# Side-chain replacements in a nanobody against a putative inner membrane protein

The target is a putative inner membrane protein from Pseudomonadota.

Target sequence: MTPRTTALAFLGHLAEGAPDRAAALLAPDAVMTFPGGATFRDLAELAAWSAPRYARIAKRIERAEESAGAVYVSGTLEGAWPDGTPFSGIRFIDRFEVADGLILRQEVWNDMAEHRP

Starting nanobody, numbered sequentially: QVQLVESGGGLVQAGGSLRLSCAASGRNFSDYSMGWFRQAPGKEREFVAAINFIDGSTYYADSVKGRFTISRDNAKNTVYLQMNSLKPEDTAVYYCAAFLVGYGNYSRASWANYWGQGTQVTVSS

Modelled complex:
């Protein structure tokens, strides 16, 4: 798989509720950094950190491009806040570093802080 | 950018078969999940079938299960819909769709990144 396909497959496995398949695409010492600088090496820890932040979330991917040894995936977030209020159109970008079909690093930026009720 | 062109539609008697094709052009075809949707006059566009780009898993609307088969040929950049045991209620314009990622929202037309122009299927009784 190409780096671009690896990043898309990782996000796809998470979106369809297959975290074990997503974890299989992470390098052993992979690091995932989320907005506010929250950093994880474990998808279960990431899921626990995310749980109180929204009731549902999905990435509507608009672009996936490889540039300068990194993969950039961007689009908008949609879902519902913890009280069930829907949201959409919140911008995001993920940067991935991939080597030998495994993700070494994921960095996530988004506009959720601008949209919090 | 991906361009999608459907073909293979037409008029067929109930109980008959048709095979639809969707030829894709553009970069990274193998990175798209592909689907078929249909729209009858005065109705919303509805999901028919999809094939995942990651592992080739297939998904079908209940109304077509067992009668329709989706497949893809990455060497030809083409997706197929084999339609057997056709019924008058299958009459619609059939649209090919491409999804940039292969996760569980290919039943949502609003999440398609690209659409074809459609091909008419008419099933007479």
């Amino acid at each position: 798989m190409t780096p671009r396909t690896t990043a898309l497959a990782f996000l796809g496995h998470l979106a369809e509720g297959a975290p074990d398949r997503a974890a299989a695409l992470l390098a052993p010492d992979a690091v995932m950094t989320f907005p506010g600088g929250a950093t994880f090496r474990d998808l279960a820890e990431l899921a626990a950190w995310s749980a109180p932040r929204y009731a549902r979330i999905a990435k509507r991917i608009e672009r996936a491009e490889e540039s300068a040894g990194a993969v950039y995936v961007s689009g908008t977030l949609e879902g519902a806040w913890p009280d069930g209020t829907p949201f959409s159109g919140i911008r995001f970008i993920d940067r991935f570093e991939v080597a030998d079909g495994l993700i070494l690093r994921q960095e996530v930026w988004n506009d959720m802080a601008e949209h919090r009720p | 950018q991906v361009q999608l062109v459907e073909s293979g539609g037409g008029l067929v008697q109930a109980g008959g078969s048709l095979r639809l094709s969707c030829a894709a052009s553009g970069r990274n075809f193998s990175d798209y999940s592909m689907g078929w949707f249909r729209q009858a006059p005065g109705k919303e566009r509805e999901f028919v079938a999809a094939i995942n780009f990651i592992d080739g898993s297939t998904y079908y609307a209940d109304s077509v299960k067992g009668r329709f088969t989706i497949s893809r040929d990455n060497a030809k950049n083409t997706v197929y819909l084999q339609m057997n045991s056709l019924k008058p209620e299958d009459t619609a314009v059939y649209y090919c769709a491409a999804f940039l990622v292969g996760y569980g929202n290919y039943s949502r037309a609003s999440w398609a990144n690209y659409w074809g122009q459609g091909t008419q299927v008419t099933v007479s009784s």

All structures and binding outcomes here are computed rather than measured.

## 1. I54V/Y103V

With I54V in CDR2 and Y103V in CDR3, predicted affinity falls. Val54 keeps the isoleucine's contact with target Ala9 and adds His13. Tyr103 lies against the target's helical Gly12 and Glu16, whereas Val103 only grazes Glu16. That lost surface may be the cost, though neither replacement is isolated. The starting nanobody remains the parent.

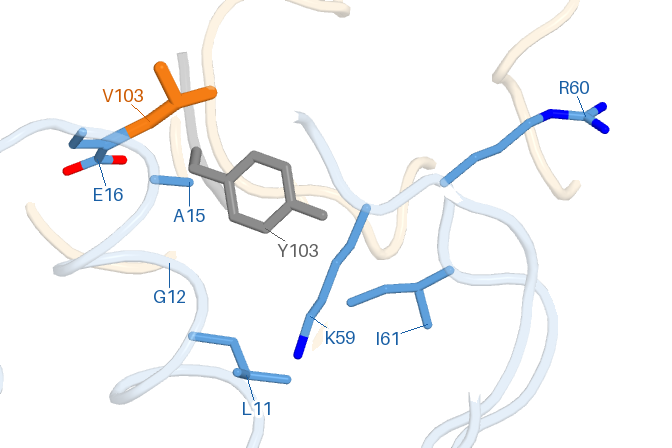
Y103V near target Gly12 and Glu16, with the old side chain gray, the new one orange and target residues blue. These views use one predicted model apiece and draw its polar contacts as dashes; the discussion ignores those that don't recur across predictions.

## 2. V101G

The CDR3 replacement V101G is predicted to be helpful. Valine rests against target Ile61, while glycine only brushes Leu8 and Ile61, but neighboring binder Leu100 now reaches target Ala64. Removing the side chain may let the loop settle better, even though binder Arg27 approaches the like-charged target Arg4. This design becomes the parent.

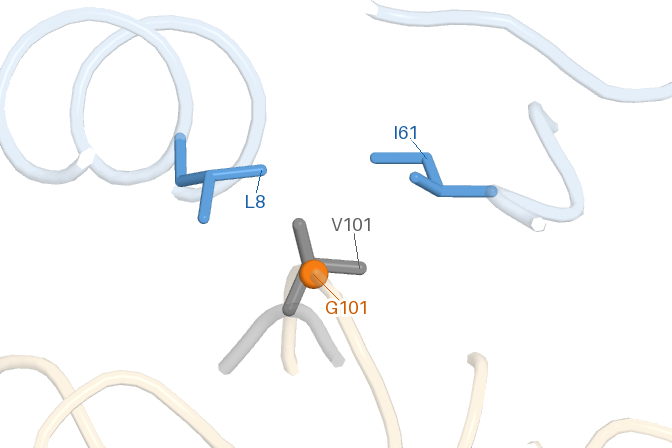
V101G beside target Leu8 and Ile61.

## 3. Y32R

Predicted affinity falls sharply with Y32R in CDR1. Tyr32 makes only glancing contact with target Arg4, and the variant cannot be placed reliably on the target. Repulsion between the arginines is possible, as is loss of the ring's support for the binder's loops. The parent stands.

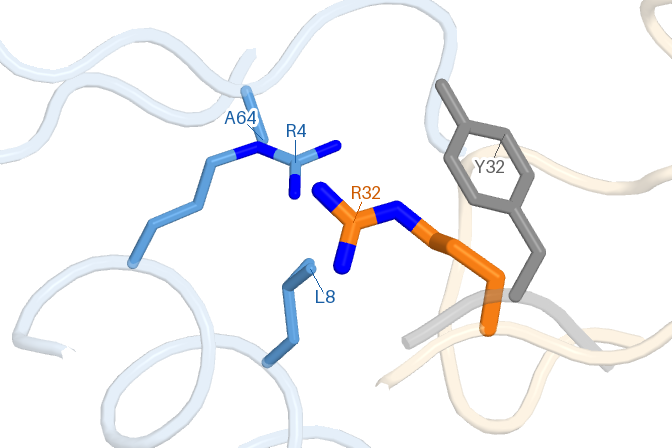
Y32R overlaid on the parent's pose, near target Arg4, Leu8 and Ala64.

## 4. Y32R/W111Y

The Y32R/W111Y design is predicted to bind far more weakly and is dropped. The parent's Trp111, in CDR3, covers target strand residues Ala58, Lys59, Arg60 and Glu78, hydrogen-bonding to the last. The variant has no dependable pose. Since Y32R alone is already very costly, the effect of the smaller ring is unknown.

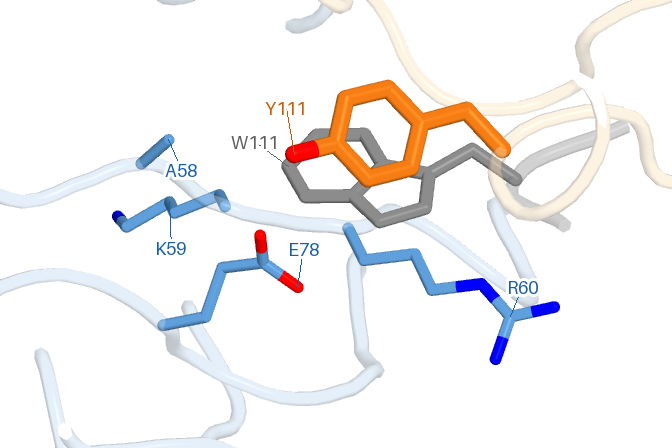
W111Y overlaid on the parent's pose, near target Ala58, Lys59, Arg60 and Glu78.

## 5. G101D

G101D is predicted to be harmful. Aspartate trades glycine's light contacts with target Leu8 and Ile61 for a faint one with Lys59. Some packing is gained elsewhere, but binder Asp55 loses its salt bridge to target Arg21, and binder Ile54 leaves target His13. Accommodating a side chain here seems to shift the interface. Gly101 stays.

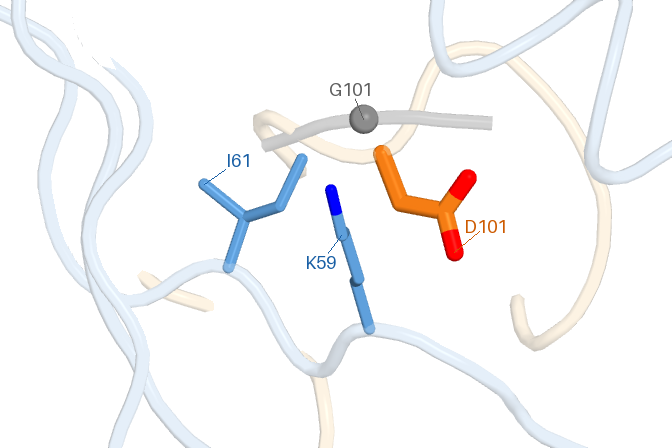
G101D beside target Lys59 and Ile61.

## 6. Y32Q/I54D

With Y32Q/I54D, predicted affinity falls steeply. Gln32 skims target Arg4 as tyrosine does. Asp54 hydrogen-bonds to target His13 but gives up isoleucine's packing against Ala9 and His13. A carboxylate may suit this helical patch poorly, or the missing ring at binder position 32 may matter. Neither replacement is kept.

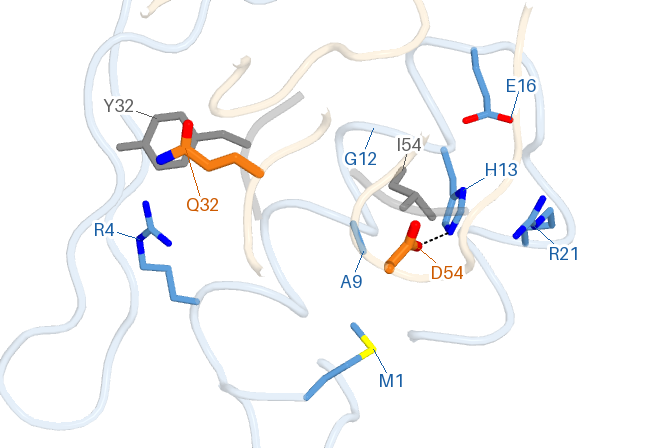
Y32Q/I54D with target Arg4, Ala9, His13 and Arg21.

## 7. N105Y/S110I

The CDR3 pair N105Y/S110I is predicted to bind more weakly. Tyr105 meets target Lys59, where asparagine has no lasting contact, and Ile110 preserves serine's backbone hydrogen bond to target Arg60. However, binder Leu100 loses target Ala64, suggesting that the added bulk moves the loop. The parent is unchanged.

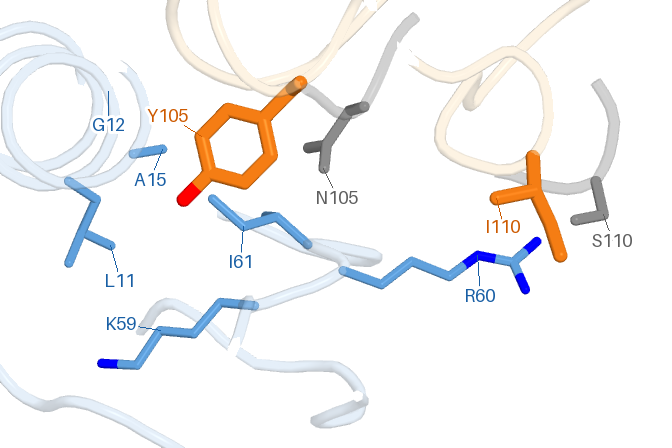
N105Y/S110I near target Lys59, Arg60 and Ile61.

## 8. Y103F

Y103F is predicted to be harmless, but offers no clear gain and is not retained. Without its hydroxyl, the ring's contact with target Glu16 becomes marginal, while binder Asp31 gains contact with target Leu8. The hydroxyl appears dispensable.

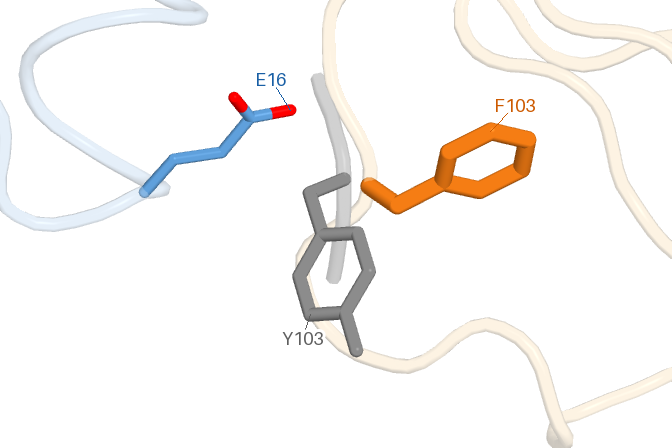
Y103F beside target Glu16.

## 9. L100Y/N113I

Predicted affinity falls far below the parent's with L100Y/N113I, and both replacements are discarded. In the parent's CDR3, Leu100 nestles among target Leu8, Ile61, Arg63 and Ala64, and Asn113 hydrogen-bonds to the backbone of target Ile61. Tyrosine may be too large, and isoleucine's side chain cannot form that bond, but no trustworthy pose is available to check either idea.

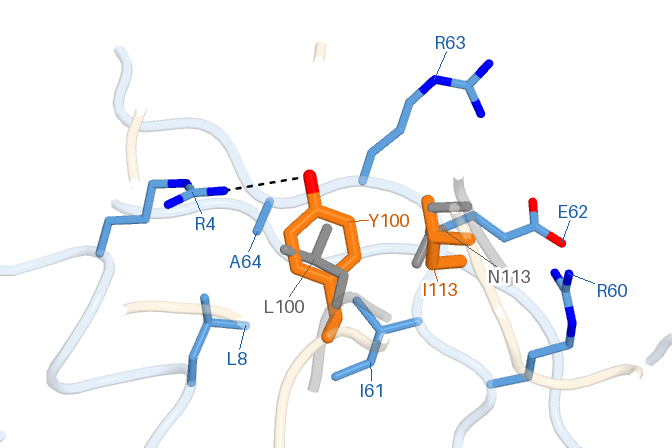
L100Y/N113I with target Leu8, Ile61, Arg63 and Ala64.

## 10. L100H/N113K

L100H/N113K is predicted to be very harmful. A polar ring replaces leucine, and a long cation replaces the amide that bonds to target Ile61. The variant's placement is too uncertain to show new contacts or apportion the loss. The parent carries on.

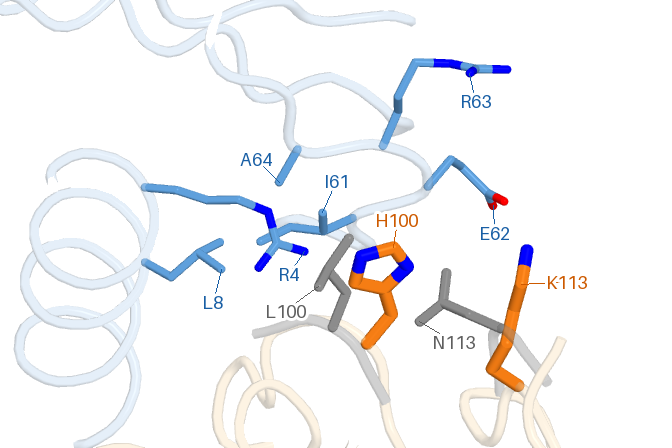
L100H/N113K with target Leu8 and Ile61 through Ala64.

## 11. L100H

With L100H alone, the nanobody is predicted to bind much more weakly. Histidine touches target Ile61 and Glu62 but loses leucine's contacts with Leu8, Arg63 and Ala64. This site between helix and strand appears to favor an aliphatic side chain over a flat ring. Leu100 stays.

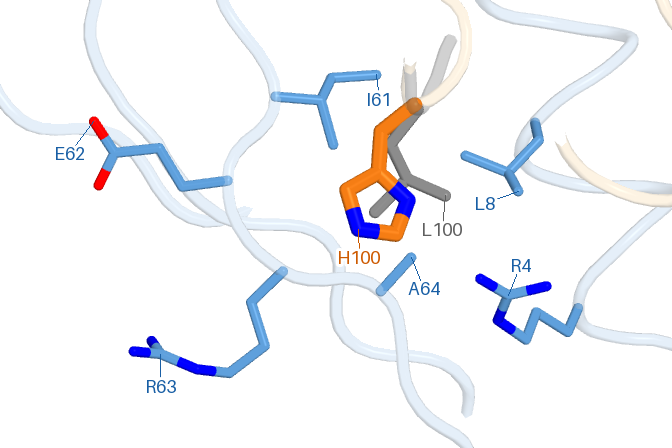
L100H among target Leu8, Ile61, Glu62, Arg63 and Ala64.

## 12. N28G/S110Y

Predicted affinity rises with N28G/S110Y. Tyr110 keeps the backbone hydrogen bond to target Arg60 and also lies against that residue, a common pairing of ring and arginine. Binder Ala112 adds its own backbone bond to Arg60. In CDR1, Gly28 brushes target Arg4, which asparagine does not steadily reach, and binder Arg27 moves clear of that like charge. Either replacement could be responsible, and both enter the parent.

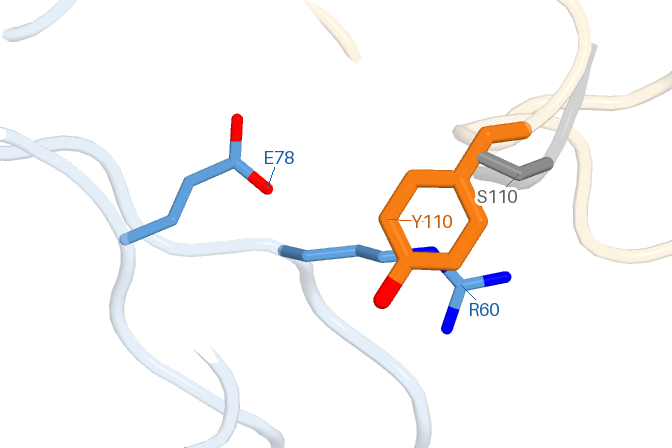
S110Y beside target Arg60 and Glu78.

## 13. Y110G

Y110G leaves predicted affinity essentially unchanged. Glycine loses the packing against target Arg60 but retains the backbone bond. The ring therefore seems unnecessary for the preceding gain, which may owe more to N28G or to loop geometry. The parent keeps Tyr110.

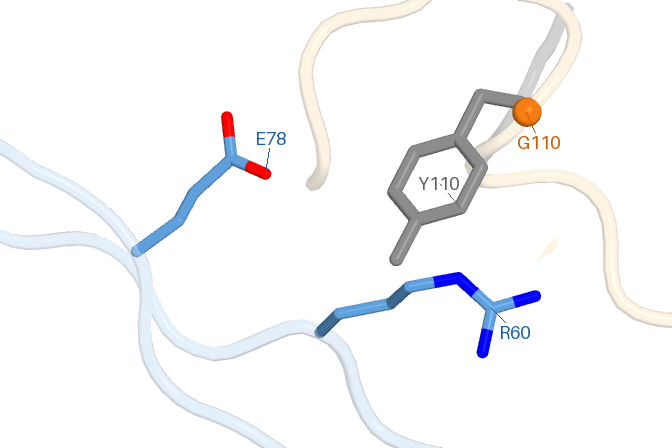
Y110G beside target Arg60 and Glu78.

## 14. Y59W

The CDR2 replacement Y59W is predicted to be harmless. Tyr59 scarcely reaches target Glu16, and tryptophan makes no persistent contact, as befits a peripheral position. Binder Asp55 nears the like-charged target Glu16 without evident net cost. The replacement is not adopted.

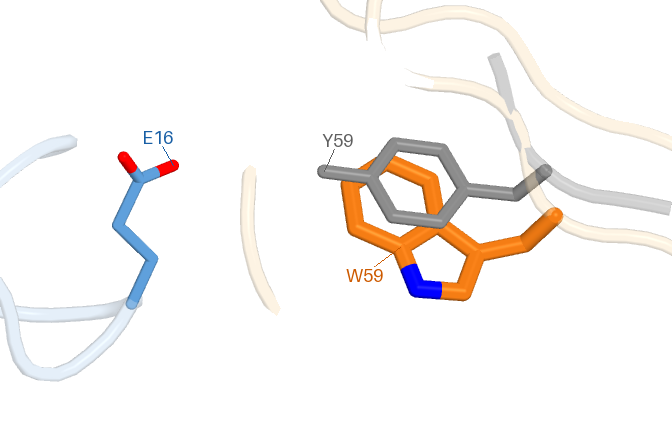
Y59W near target Glu16.

## 15. Y103N/G104H

The Y103N/G104H design is predicted to bind more tightly. Where Tyr103 rests on target Gly12 and Glu16, Asn103 contacts target Ile61 and hydrogen-bonds to its backbone. His104, replacing a glycine with no stable contact, lies against target Glu16 and hydrogen-bonds to it. Together they engage both strand and helix, which may outweigh the lost hydrogen bond from binder Trp111 to target Glu78. Both are carried forward.

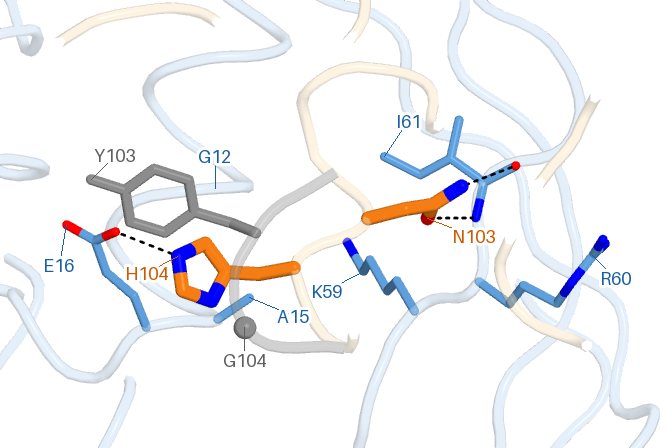
Y103N/G104H near target Gly12, Glu16 and Ile61, with the earlier binder overlaid on the variant's pose.

## 16. G101M

With G101M, predicted affinity falls sharply. Glycine only skims target Leu8, whereas methionine presses against Thr5, Leu8 and Ala9. Yet binder Asp31 loses its packing with target Thr5, and binder Phe53 with target Leu8 and Ala9. Methionine apparently displaces side chains already using that surface, so glycine remains.

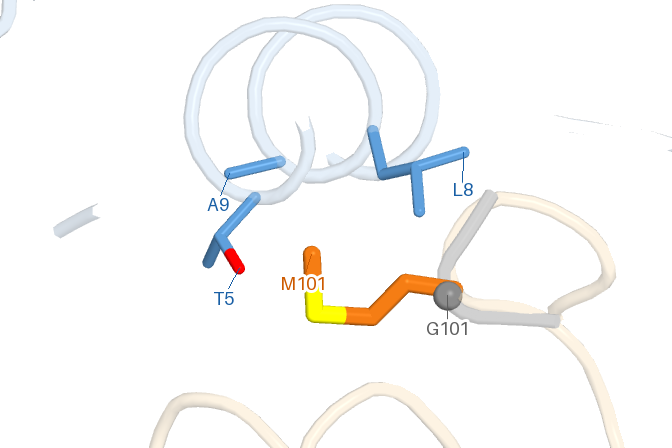
G101M beside target Thr5, Leu8 and Ala9.

## 17. L100Y/W111Q

L100Y/W111Q is predicted to be severely harmful. It removes both the leucine touching target Ile61 and Arg63 and the tryptophan spanning target Ala58 to Arg60 and Glu78. Glutamine probably cannot match the indole's broad surface, but no reliable pose emerges and neither effect is isolated. The parent is retained.

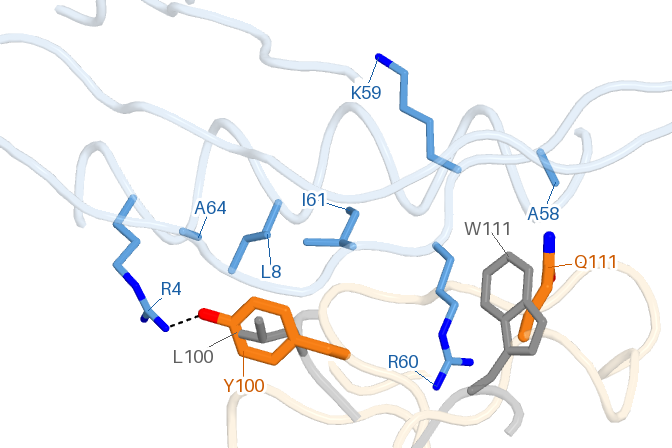
L100Y/W111Q with target Leu8, Ala58 through Ile61, and Ala64.

## What the predictions favor

Design 15, carrying N28G/V101G/Y103N/G104H/S110Y, is the best overall. It has a confidently modelled interface and is predicted to bind far more tightly than the starting nanobody.

Final sequence: QVQLVESGGGLVQAGGSLRLSCAASGRGFSDYSMGWFRQAPGKEREFVAAINFIDGSTYYADSVKGRFTISRDNAKNTVYLQMNSLKPEDTAVYYCAAFLGGNHNYSRAYWANYWGQGTQVTVSS

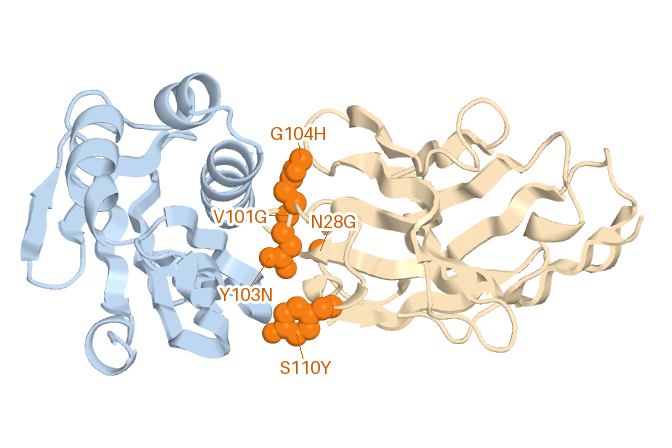
The final complex, with the target pale blue, the binder pale orange and side chains that differ from the start as orange spheres.

Along the target's strands, the predictions favor an aliphatic Leu100 on the binder, with Asn103 and Asn113 offering amides to the backbone of target Ile61. Binder positions 110 and 112 bond to target Arg60 through their backbones. The binder's broad Trp111 ring and its Arg108 salt bridge to target Glu78 complete this face, although neither is tested alone.

On the helical face, the favored binder sets hydrophobic Phe53 and Ile54 against the patch around target Leu8 and Ala9. Its acidic Asp31 and Asp55 pair with target Arg4 and Arg21, respectively. His104, favored jointly with Asn103, supplies a hydrogen bond to target Glu16.

Binder position 101 fares best as glycine, since every side chain tried there does worse. The predictions also argue against rings at position 100, and suggest caution in replacing Tyr32 with a polar residue or adding bulk that displaces existing contacts.